Fitting an antibody to a bacterial transcriptional regulator

The site on this transcriptional regulator from Enterobacteriaceae poses a problem of mixed chemistry. Greasy side chains lie among charged and polar ones on a largely helical surface, beside the start of the chain. An antibody Fv has to cover the former without stranding the latter away from water. Every structure and outcome here comes from computer prediction, with no assay behind it.

The target sequence is: MTKGNISERDFEILIKLSGIHSQKAILALKKYYVDGVIRKIACFDSNLSQSYFSIAARKFEFTLMLINELSARVYQ

The starting Fv is: VH: EVQLQQSGPELEKPGASVKISCMASGYTFTRFYMNWVKQSNGKSLEWIGNIDPGKGDTRYNQKFKDKATLTVDKSSSTAYMQLKSLTSEDSAVYYCARSRKLIFIQAPFDYWGQGTSVTVSS VL: DIVMTQSPATLSVTPGDRVSLSCRASQSIGLFLHWYQQKSHESPRLLIKYNFQSGIPSRFSGSGSGSDFTLSINSVEPEDVGVYYCQNTYDTSVTFGSGTKLEIK

The predicted pose of the binder on its target:
Amino acid sequence: MTKGNISERDFEILIKLSGIHSQKAILALKKYYVDGVIRKIACFDSNLSQSYFSIAARKFEFTLMLINELSARVYQ
Amino acid sequence: EVQLQQSGPELEKPGASVKISCMASGYTFTRFYMNWVKQSNGKSLEWIGNIDPGKGDTRYNQKFKDKATLTVDKSSSTAYMQLKSLTSEDSAVYYCARSRKLIFIQAPFDYWGQGTSVTVSS
Amino acid sequence: DIVMTQSPATLSVTPGDRVSLSCRASQSIGLFLHWYQQKSHESPRLLIKYNFQSGIPSRFSGSGSGSDFTLSINSVEPEDVGVYYCQNTYDTSVTFGSGTKLEIK
Repeated sequence: MTKGNISERDFEILIKLSGIHSQKAILALKKYYVDGVIRKIACFDSNLSQSYFSIAARKFEFTLMLINELSARVYQ
Repeated sequence: EVQLQQSGPELEKPGASVKISCMASGYTFTRFYMNWVKQSNGKSLEWIGNIDPGKGDTRYNQKFKDKATLTVDKSSSTAYMQLKSLTSEDSAVYYCARSRKLIFIQAPFDYWGQGTSVTVSS
Repeated sequence: DIVMTQSPATLSVTPGDRVSLSCRASQSIGLFLHWYQQKSHESPRLLIKYNFQSGIPSRFSGSGSGSDFTLSINSVEPEDVGVYYCQNTYDTSVTFGSGTKLEIK
């Protein structure tokens, strides 16, 4: 899943499902996944440590993985 | 039962072309990507590319862009890979492999064909 | 391209041993790492998705995330002989590791 690969609308849905509430984390993740800003700059511009970004990104990507797994069961 | 049945072994001379088939059964052919993988020396695995059988869209590994051409025949649920301008380095086992169409990510390959051996005489 | 590096190339073990196979990505790929098993004269078989999903059988497990991943076998059985490949699906281009051959002494 590369940077800049997600629409703003889809990002908002995934954030809501992931349970990520930190506004700094949400902004950094949006800069990365929606705007295509590289990780270091997304973190700097959002005043978020890269270690916190890693935690938030893992949670976000885990949510996406779960959605894809559930959709496989529904469309069998 | 999901099955991917590949065409038989090929023996070719340098400079020739070969077309390998992969017939799918037991699922809706157009709902999944068909991937192709090269296995060299019985170990090294390289992704060649995939095709969306519904739309016909293809995605290639840059290494194979000028070597391989992926097509499908929806009416027979068969995917094809053509290798052109064969050299001894094209000697390998080639697999077709199915993957789900996922949101924003690529899927792992859940079913594989039995493989097609291609031998190019030196 | 994202390069997948597997180590060791060959692992010789005794049945019952706990073993770990390493896979390292050249950049973070999050959770999008999968493991395949290929037995002699067979096609690869998908063993574990997302490096932490249930493997079948349960003695197989994946751990790690980001760029460092491990496939663990908590008690090796003779039927586990084969080559194990990691696969990256994070990018639009799919890449495989070089494989780890598992042998029984």

Numbering runs sequentially along each chain. Binder residues carry VH or VL, and all others belong to the target. Each candidate is built on and compared with the reference, the best design so far.

VL Leu31, in CDR-L1, rests against Phe62. Does arginine in place of VL Leu31 cost anything in binding? Yes, predicted binding drops, and the reference stays. No reliable pose emerges, but a positive charge plausibly sits badly beside Phe62 and the nearby Arg58.

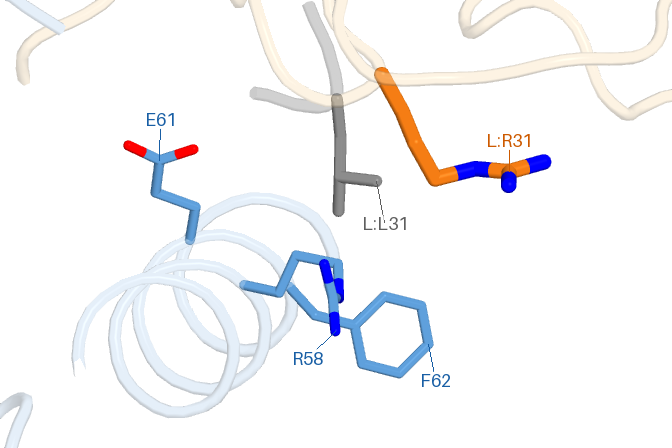
Arginine in place of VL Leu31 near target Arg58, Glu61 and Phe62, with the old side chain gray, the new one orange and the target blue. Dashes in these pictures mark polar contacts in a single prediction; the text counts only contacts that most of the models share.

VL Lys49, a framework residue, forms a salt bridge with Glu69. Does binding survive tyrosine in place of VL Lys49 intact? No, it is predicted to weaken, and the lysine stays. The candidate cannot be placed with confidence; presumably a neutral ring is a poor substitute for the charge pairing.

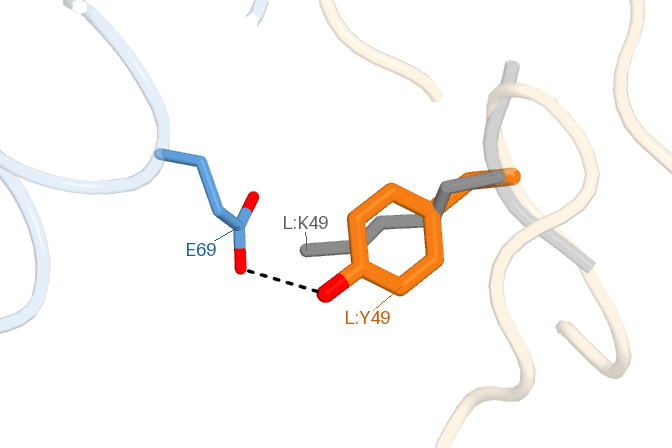
Tyrosine in place of VL Lys49, with target Glu69.

VH Phe104, in CDR-H3, touches Met1, Ile6, Asp10, Leu14 and Leu64, and its backbone hydrogen-bonds to Asn5. VL Leu31 meets only Phe62. Will glycine in place of VH Phe104, with tyrosine in place of VL Leu31, let the binder engage more strongly? Yes, in the prediction, and both edits carry forward. The glycine keeps the backbone bond, the tyrosine spans Arg58 and Phe62, and VL Tyr50 gains a hydrogen bond to Glu69. The broader ring may add coverage while glycine lets its loop settle, but their contributions cannot be separated.

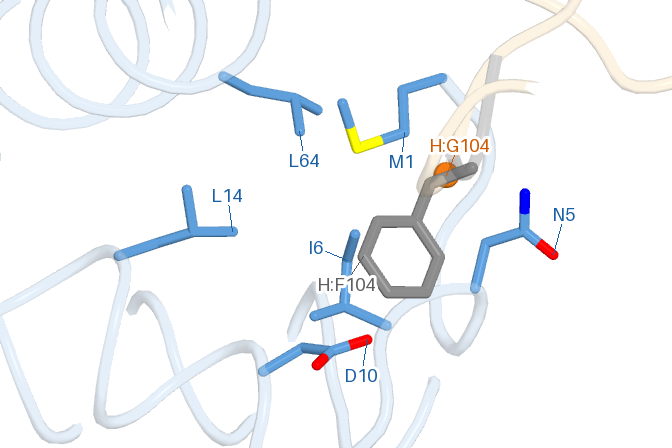
Glycine in place of VH Phe104, with target Met1, Asn5, Ile6, Asp10, Leu14 and Leu64.

VH Arg100 pairs with Glu69, bonds to the Asn68 backbone and touches Ala72 and Gln76. VL Tyr50 lies over Met65 and bonds to Glu69. Could prolines in place of VH Arg100 and VL Tyr50 give a tighter hold? No, the modelled hold is looser, and both are dropped. The pose is uncertain, though proline can supply neither side chain's hydrogen bonds and may distort the loops.

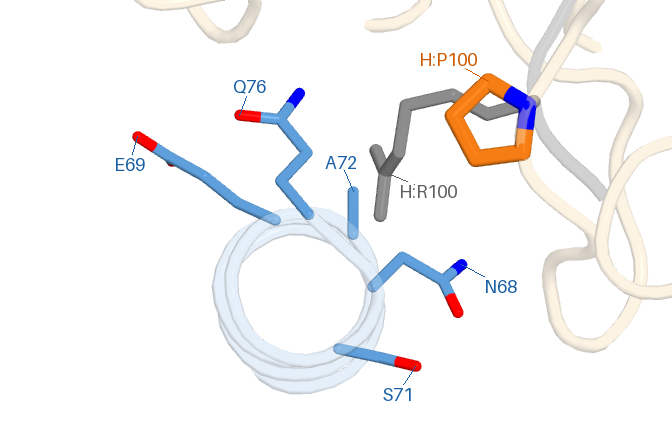
Proline in place of VH Arg100, with target Asn68, Glu69, Ser71, Ala72 and Gln76.

VH Leu102 leans on Asn68, and VH Ile105 on Met1. Do glutamine in place of VH Leu102 and valine in place of VH Ile105 improve, impair or maintain binding? They are predicted to improve it, and both join the reference. The glutamine stays against Asn68 and the valine meets Thr2. VL Tyr31 now reaches Glu61 and VL Phe32 reaches Leu64, though VL Tyr50 loses its hydrogen bond. An amide may suit the polar Asn68 better than leucine does, but either edit could be responsible.

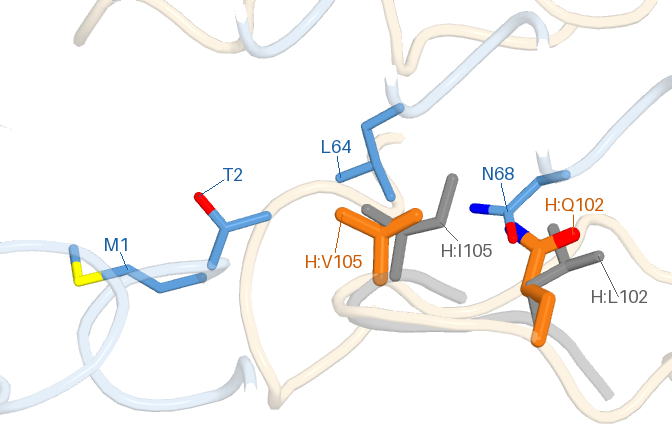
Glutamine in place of VH Leu102 and valine in place of VH Ile105, with target Met1, Thr2, Leu64 and Asn68.

VL Gly55, in CDR-L2, makes no lasting contact with the target. Would a candidate with asparagine in place of VL Gly55 be preferred? No; neither is predicted to bind better, so the glycine stays. Contacts shift elsewhere around Met1 and Thr2, but the asparagine also stays clear of the target, which probably explains the tie.

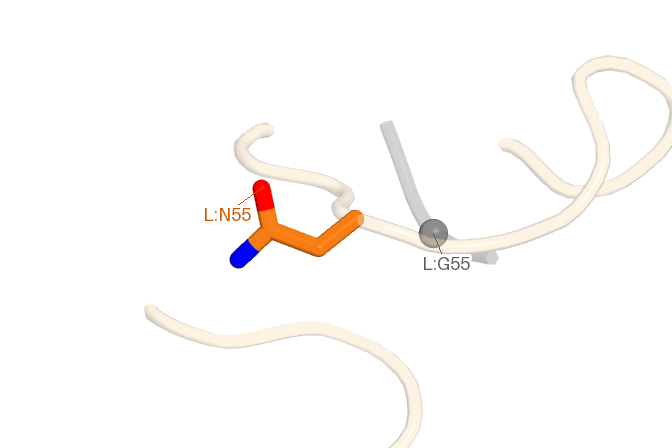
Asparagine in place of VL Gly55, with the old binder laid onto the new pose and no target residue near enough to draw.

VH Ile103 touches Asp10 and Leu64, and its backbone bonds to Asn68. VL Tyr90, in CDR-L3, lies against Met1, Thr2 and Glu61 and hydrogen-bonds to Tyr32 and Glu61. Do threonine in place of VH Ile103 and isoleucine in place of VL Tyr90 cost any binding? Yes, the predicted loss is large, and the reference stands. No dependable pose results. Threonine offers Leu64 less nonpolar surface and isoleucine lacks the bonding hydroxyl, so either could hurt.

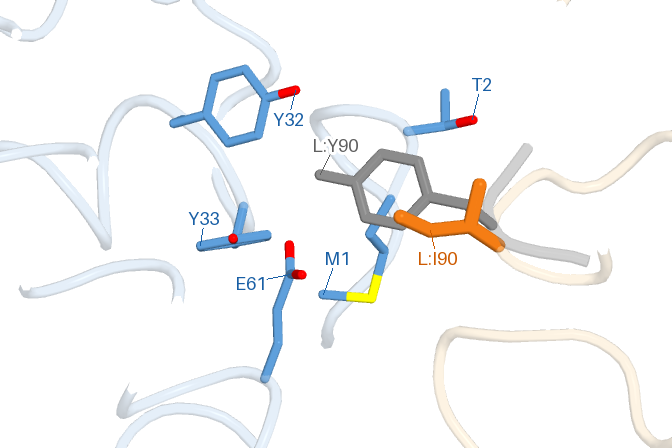
Isoleucine in place of VL Tyr90, with target Met1, Thr2, Tyr32, Tyr33 and Glu61.

VH Gly104 only grazes Met1, Thr2, Asn5 and Ile6, while VL Tyr90 bonds to Tyr32 and Glu61. Does binding come through intact with methionine in place of VH Gly104 and phenylalanine in place of VL Tyr90? No, computed binding weakens, and neither is kept. The methionine reaches Thr2, Ile6, Tyr33 and Leu64. The phenylalanine touches Thr2 and Glu61 and makes a backbone bond to Thr2, but the hydroxyl's bonds are gone. That loss may outweigh the added packing, or the methionine may crowd its loop.

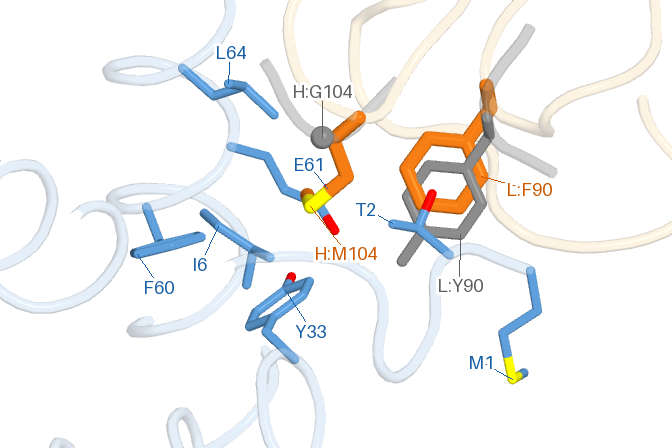
Methionine in place of VH Gly104 and phenylalanine in place of VL Tyr90, with target Thr2, Ile6, Tyr33, Glu61 and Leu64.

VL Gly30 just brushes Glu61. Will serine in place of VL Gly30 let the binder engage more strongly? Yes, predicted engagement is stronger, and the serine is adopted. It hydrogen-bonds to Glu61, and among other shifts VH Gly104 regains its backbone bond to Asn5. This lone edit probably works by giving the carboxylate a partner while adding little bulk.

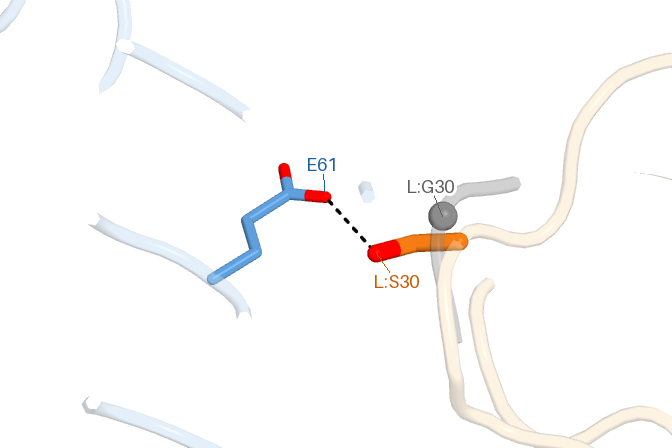
Serine in place of VL Gly30, with target Glu61.

VH Arg100 now bonds to Ser71 and touches Ala72, and VL Thr92 rests on Thr2. Could asparagine in place of VH Arg100, with glycine in place of VL Thr92, tighten the hold? No, the predicted hold is far looser, and the reference remains. The pose is too uncertain to read, but asparagine may be too short to reach the helix, and glycine offers Thr2 no side chain.

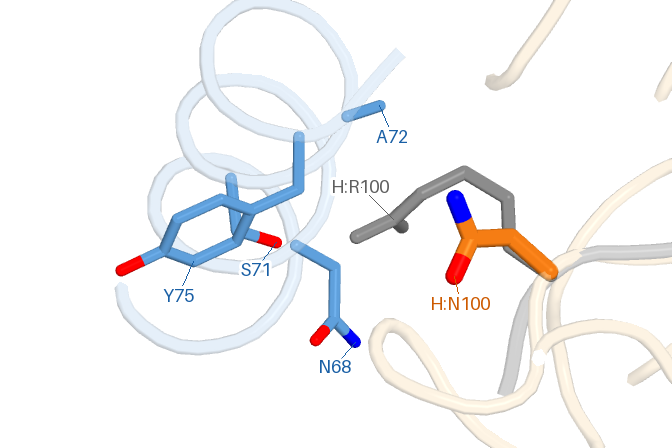
Asparagine in place of VH Arg100, laid onto the earlier design's pose, with target Asn68, Ser71, Ala72 and Tyr75.

VL Tyr31 covers Arg58, Glu61, Phe62 and Met65, and VL Phe32 touches Leu64 and Met65. Are isoleucine in place of VL Tyr31 and alanine in place of VL Phe32 likely to improve, impair or maintain binding? They are expected to impair it greatly, and both are discarded. The isoleucine meets Phe62, Met65 and Leu66, the alanine only Met65, and VL Ser30 loses its bond to Glu61. Without the two rings, the loop seems to slip along the helix.

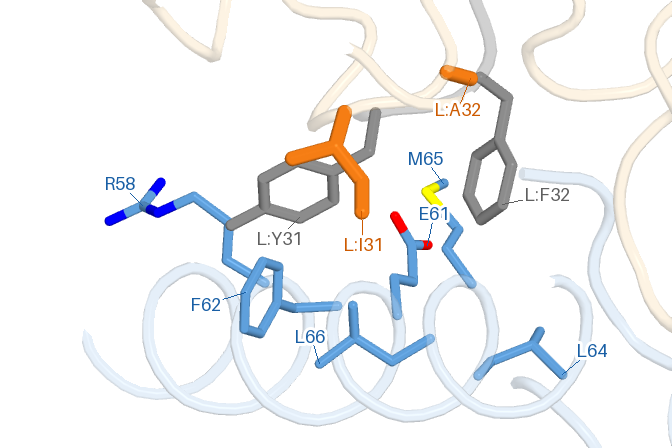
Isoleucine in place of VL Tyr31 and alanine in place of VL Phe32, with target Arg58, Glu61, Phe62, Leu64, Met65 and Leu66.

VL Ser30 and VL Tyr90 both hydrogen-bond to Glu61, and the tyrosine also lies against Met1 and bonds to its backbone. Would a candidate with tryptophan in place of VL Ser30 and serine in place of VL Tyr90 be preferred? No, the reference is predicted to bind better and is retained. The tryptophan touches Ala57, Arg58 and Glu61, while the new serine makes only a backbone bond to Met1. The extra surface apparently cannot repay the lost ring and the lost bonds to Glu61.

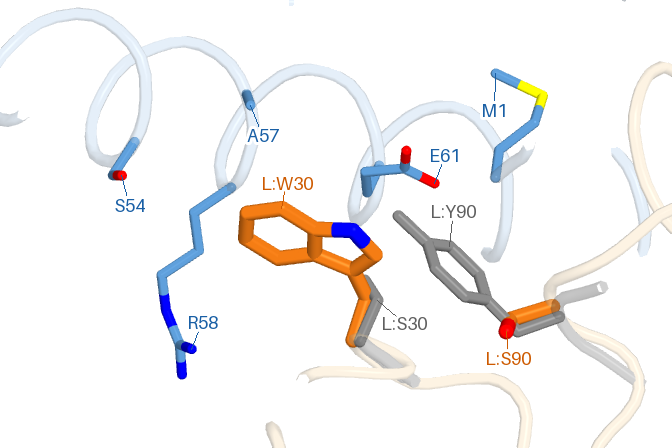
Tryptophan in place of VL Ser30 and serine in place of VL Tyr90, with target Met1, Ala57, Arg58 and Glu61.

VL Tyr31 still stretches from Arg58 to Met65. Does glycine in place of VL Tyr31 cost anything? Yes, a great deal of predicted binding is lost, so the tyrosine stays. The glycine scarcely reaches Met65, and a new bond from VL Asp91 to the Thr2 backbone does not compensate. As the only edit, it points to the ring as a major anchor.

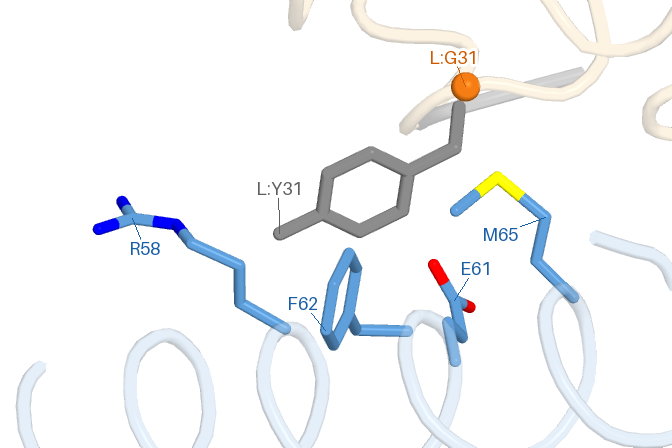
Glycine in place of VL Tyr31, with target Arg58, Glu61, Phe62 and Met65.

VH Ile103 sits against Asp10 and Leu64, and VL Phe52 against Met65, Leu66 and Glu69. Does binding survive glutamate in place of VH Ile103 and lysine in place of VL Phe52 intact? No, it weakens sharply in the prediction, and both are set aside. No trustworthy pose is found. Both edits bring charge to nonpolar surfaces, and Asp10 may also repel the glutamate.

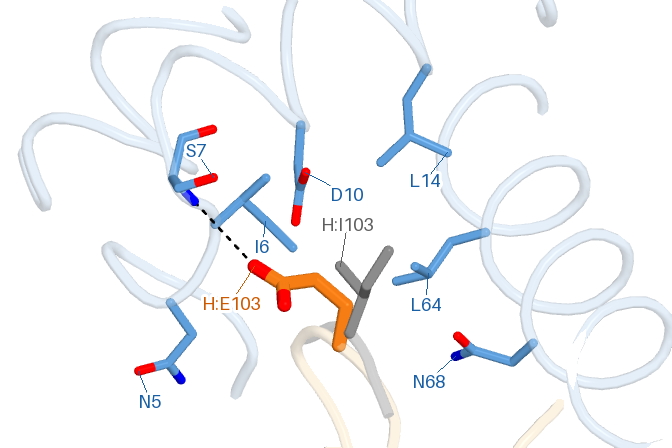
Glutamate in place of VH Ile103, with target Asn5, Ile6, Asp10, Leu14, Leu64 and Asn68.

VH Gln106, in CDR-H3, and VL Val94, in CDR-L3, have no persistent target contacts. Will proline in place of VH Gln106 and isoleucine in place of VL Val94 strengthen engagement? Yes, the modelled binding is stronger, and both carry forward. Neither new residue holds a contact either; VL Phe32 regains Glu61 and VL Thr92 leaves Thr2. These shifts do not explain the gain, although the edits might steady their loops.

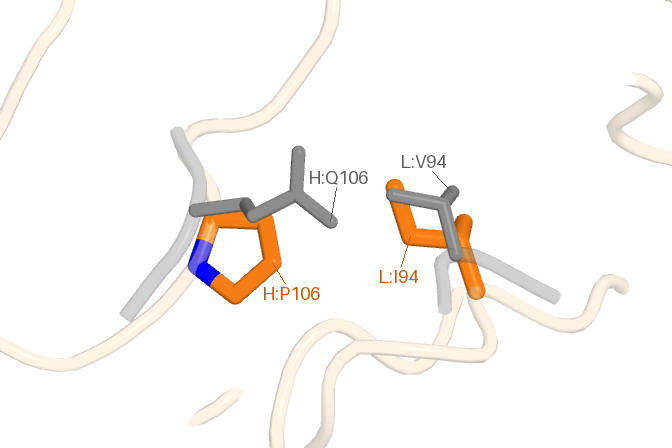
Proline in place of VH Gln106 and isoleucine in place of VL Val94, with no target residue near enough to draw.

VL Ser30 bonds to Glu61, beside VL Tyr31 on Arg58, Glu61, Phe62 and Met65. Could glycine in place of VL Ser30 and leucine in place of VL Tyr31, both starting residues, give a tighter hold? No, the computed hold is looser, and the reference stays. The glycine makes no lasting contact and the leucine reaches only Phe62, so the lost bond and narrower coverage are the likely causes.

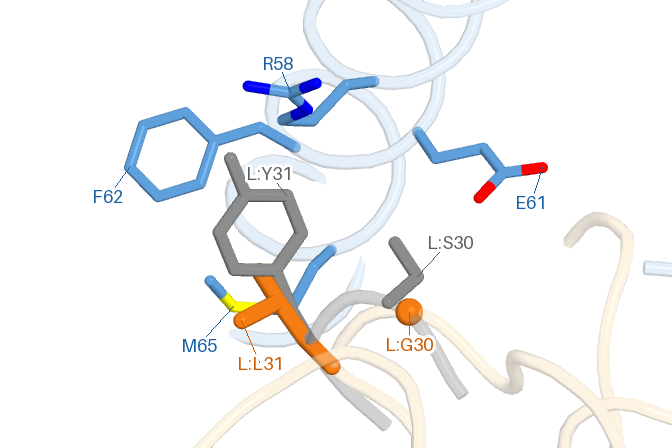
Glycine in place of VL Ser30 and leucine in place of VL Tyr31, with target Arg58, Glu61, Phe62 and Met65.

The best design carries VH Gln102, VH Gly104, VH Val105 and VH Pro106, with VL Ser30, VL Tyr31 and VL Ile94. It is predicted to bind far better than the start, with moderate confidence in the modelled interface.

Its sequence is: VH: EVQLQQSGPELEKPGASVKISCMASGYTFTRFYMNWVKQSNGKSLEWIGNIDPGKGDTRYNQKFKDKATLTVDKSSSTAYMQLKSLTSEDSAVYYCARSRKQIGVPAPFDYWGQGTSVTVSS VL: DIVMTQSPATLSVTPGDRVSLSCRASQSISYFLHWYQQKSHESPRLLIKYNFQSGIPSRFSGSGSGSDFTLSINSVEPEDVGVYYCQNTYDTSITFGSGTKLEIK

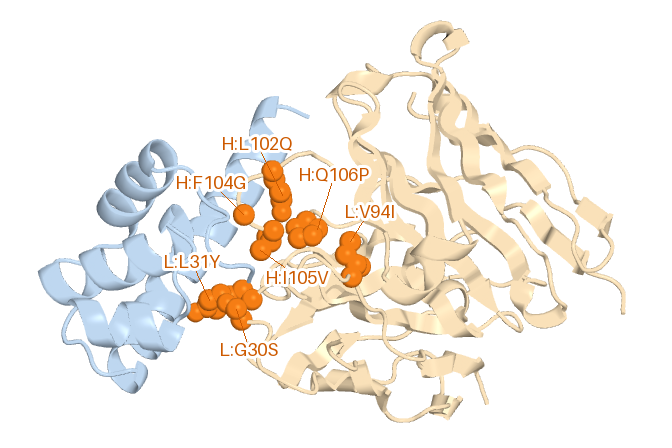
The final complex, with the target pale blue, the binder pale orange and side chains that differ from the start as orange spheres.

For this target, the predictions favor a broad ring at VL Tyr31 across Arg58, Glu61, Phe62 and Met65, a small hydroxyl at VL Ser30 for Glu61, and a positive charge at VL Lys49 for Glu69. Edits made in pairs suggest, less firmly, keeping VL Tyr90 to bridge Met1 and Glu61, and the rings of VL Phe32, VL Tyr50 and VL Phe52 around Met65. They likewise favor the long VH Arg100 near Ser71 and Ala72, the nonpolar VH Ile103 against Leu64, and a compact VH Gly104 whose backbone meets Asn5. They disfavor shrinking the rings, placing charge on nonpolar patches or proline at these contacts, and trading the hydrogen bonds to Glu61 for bulk.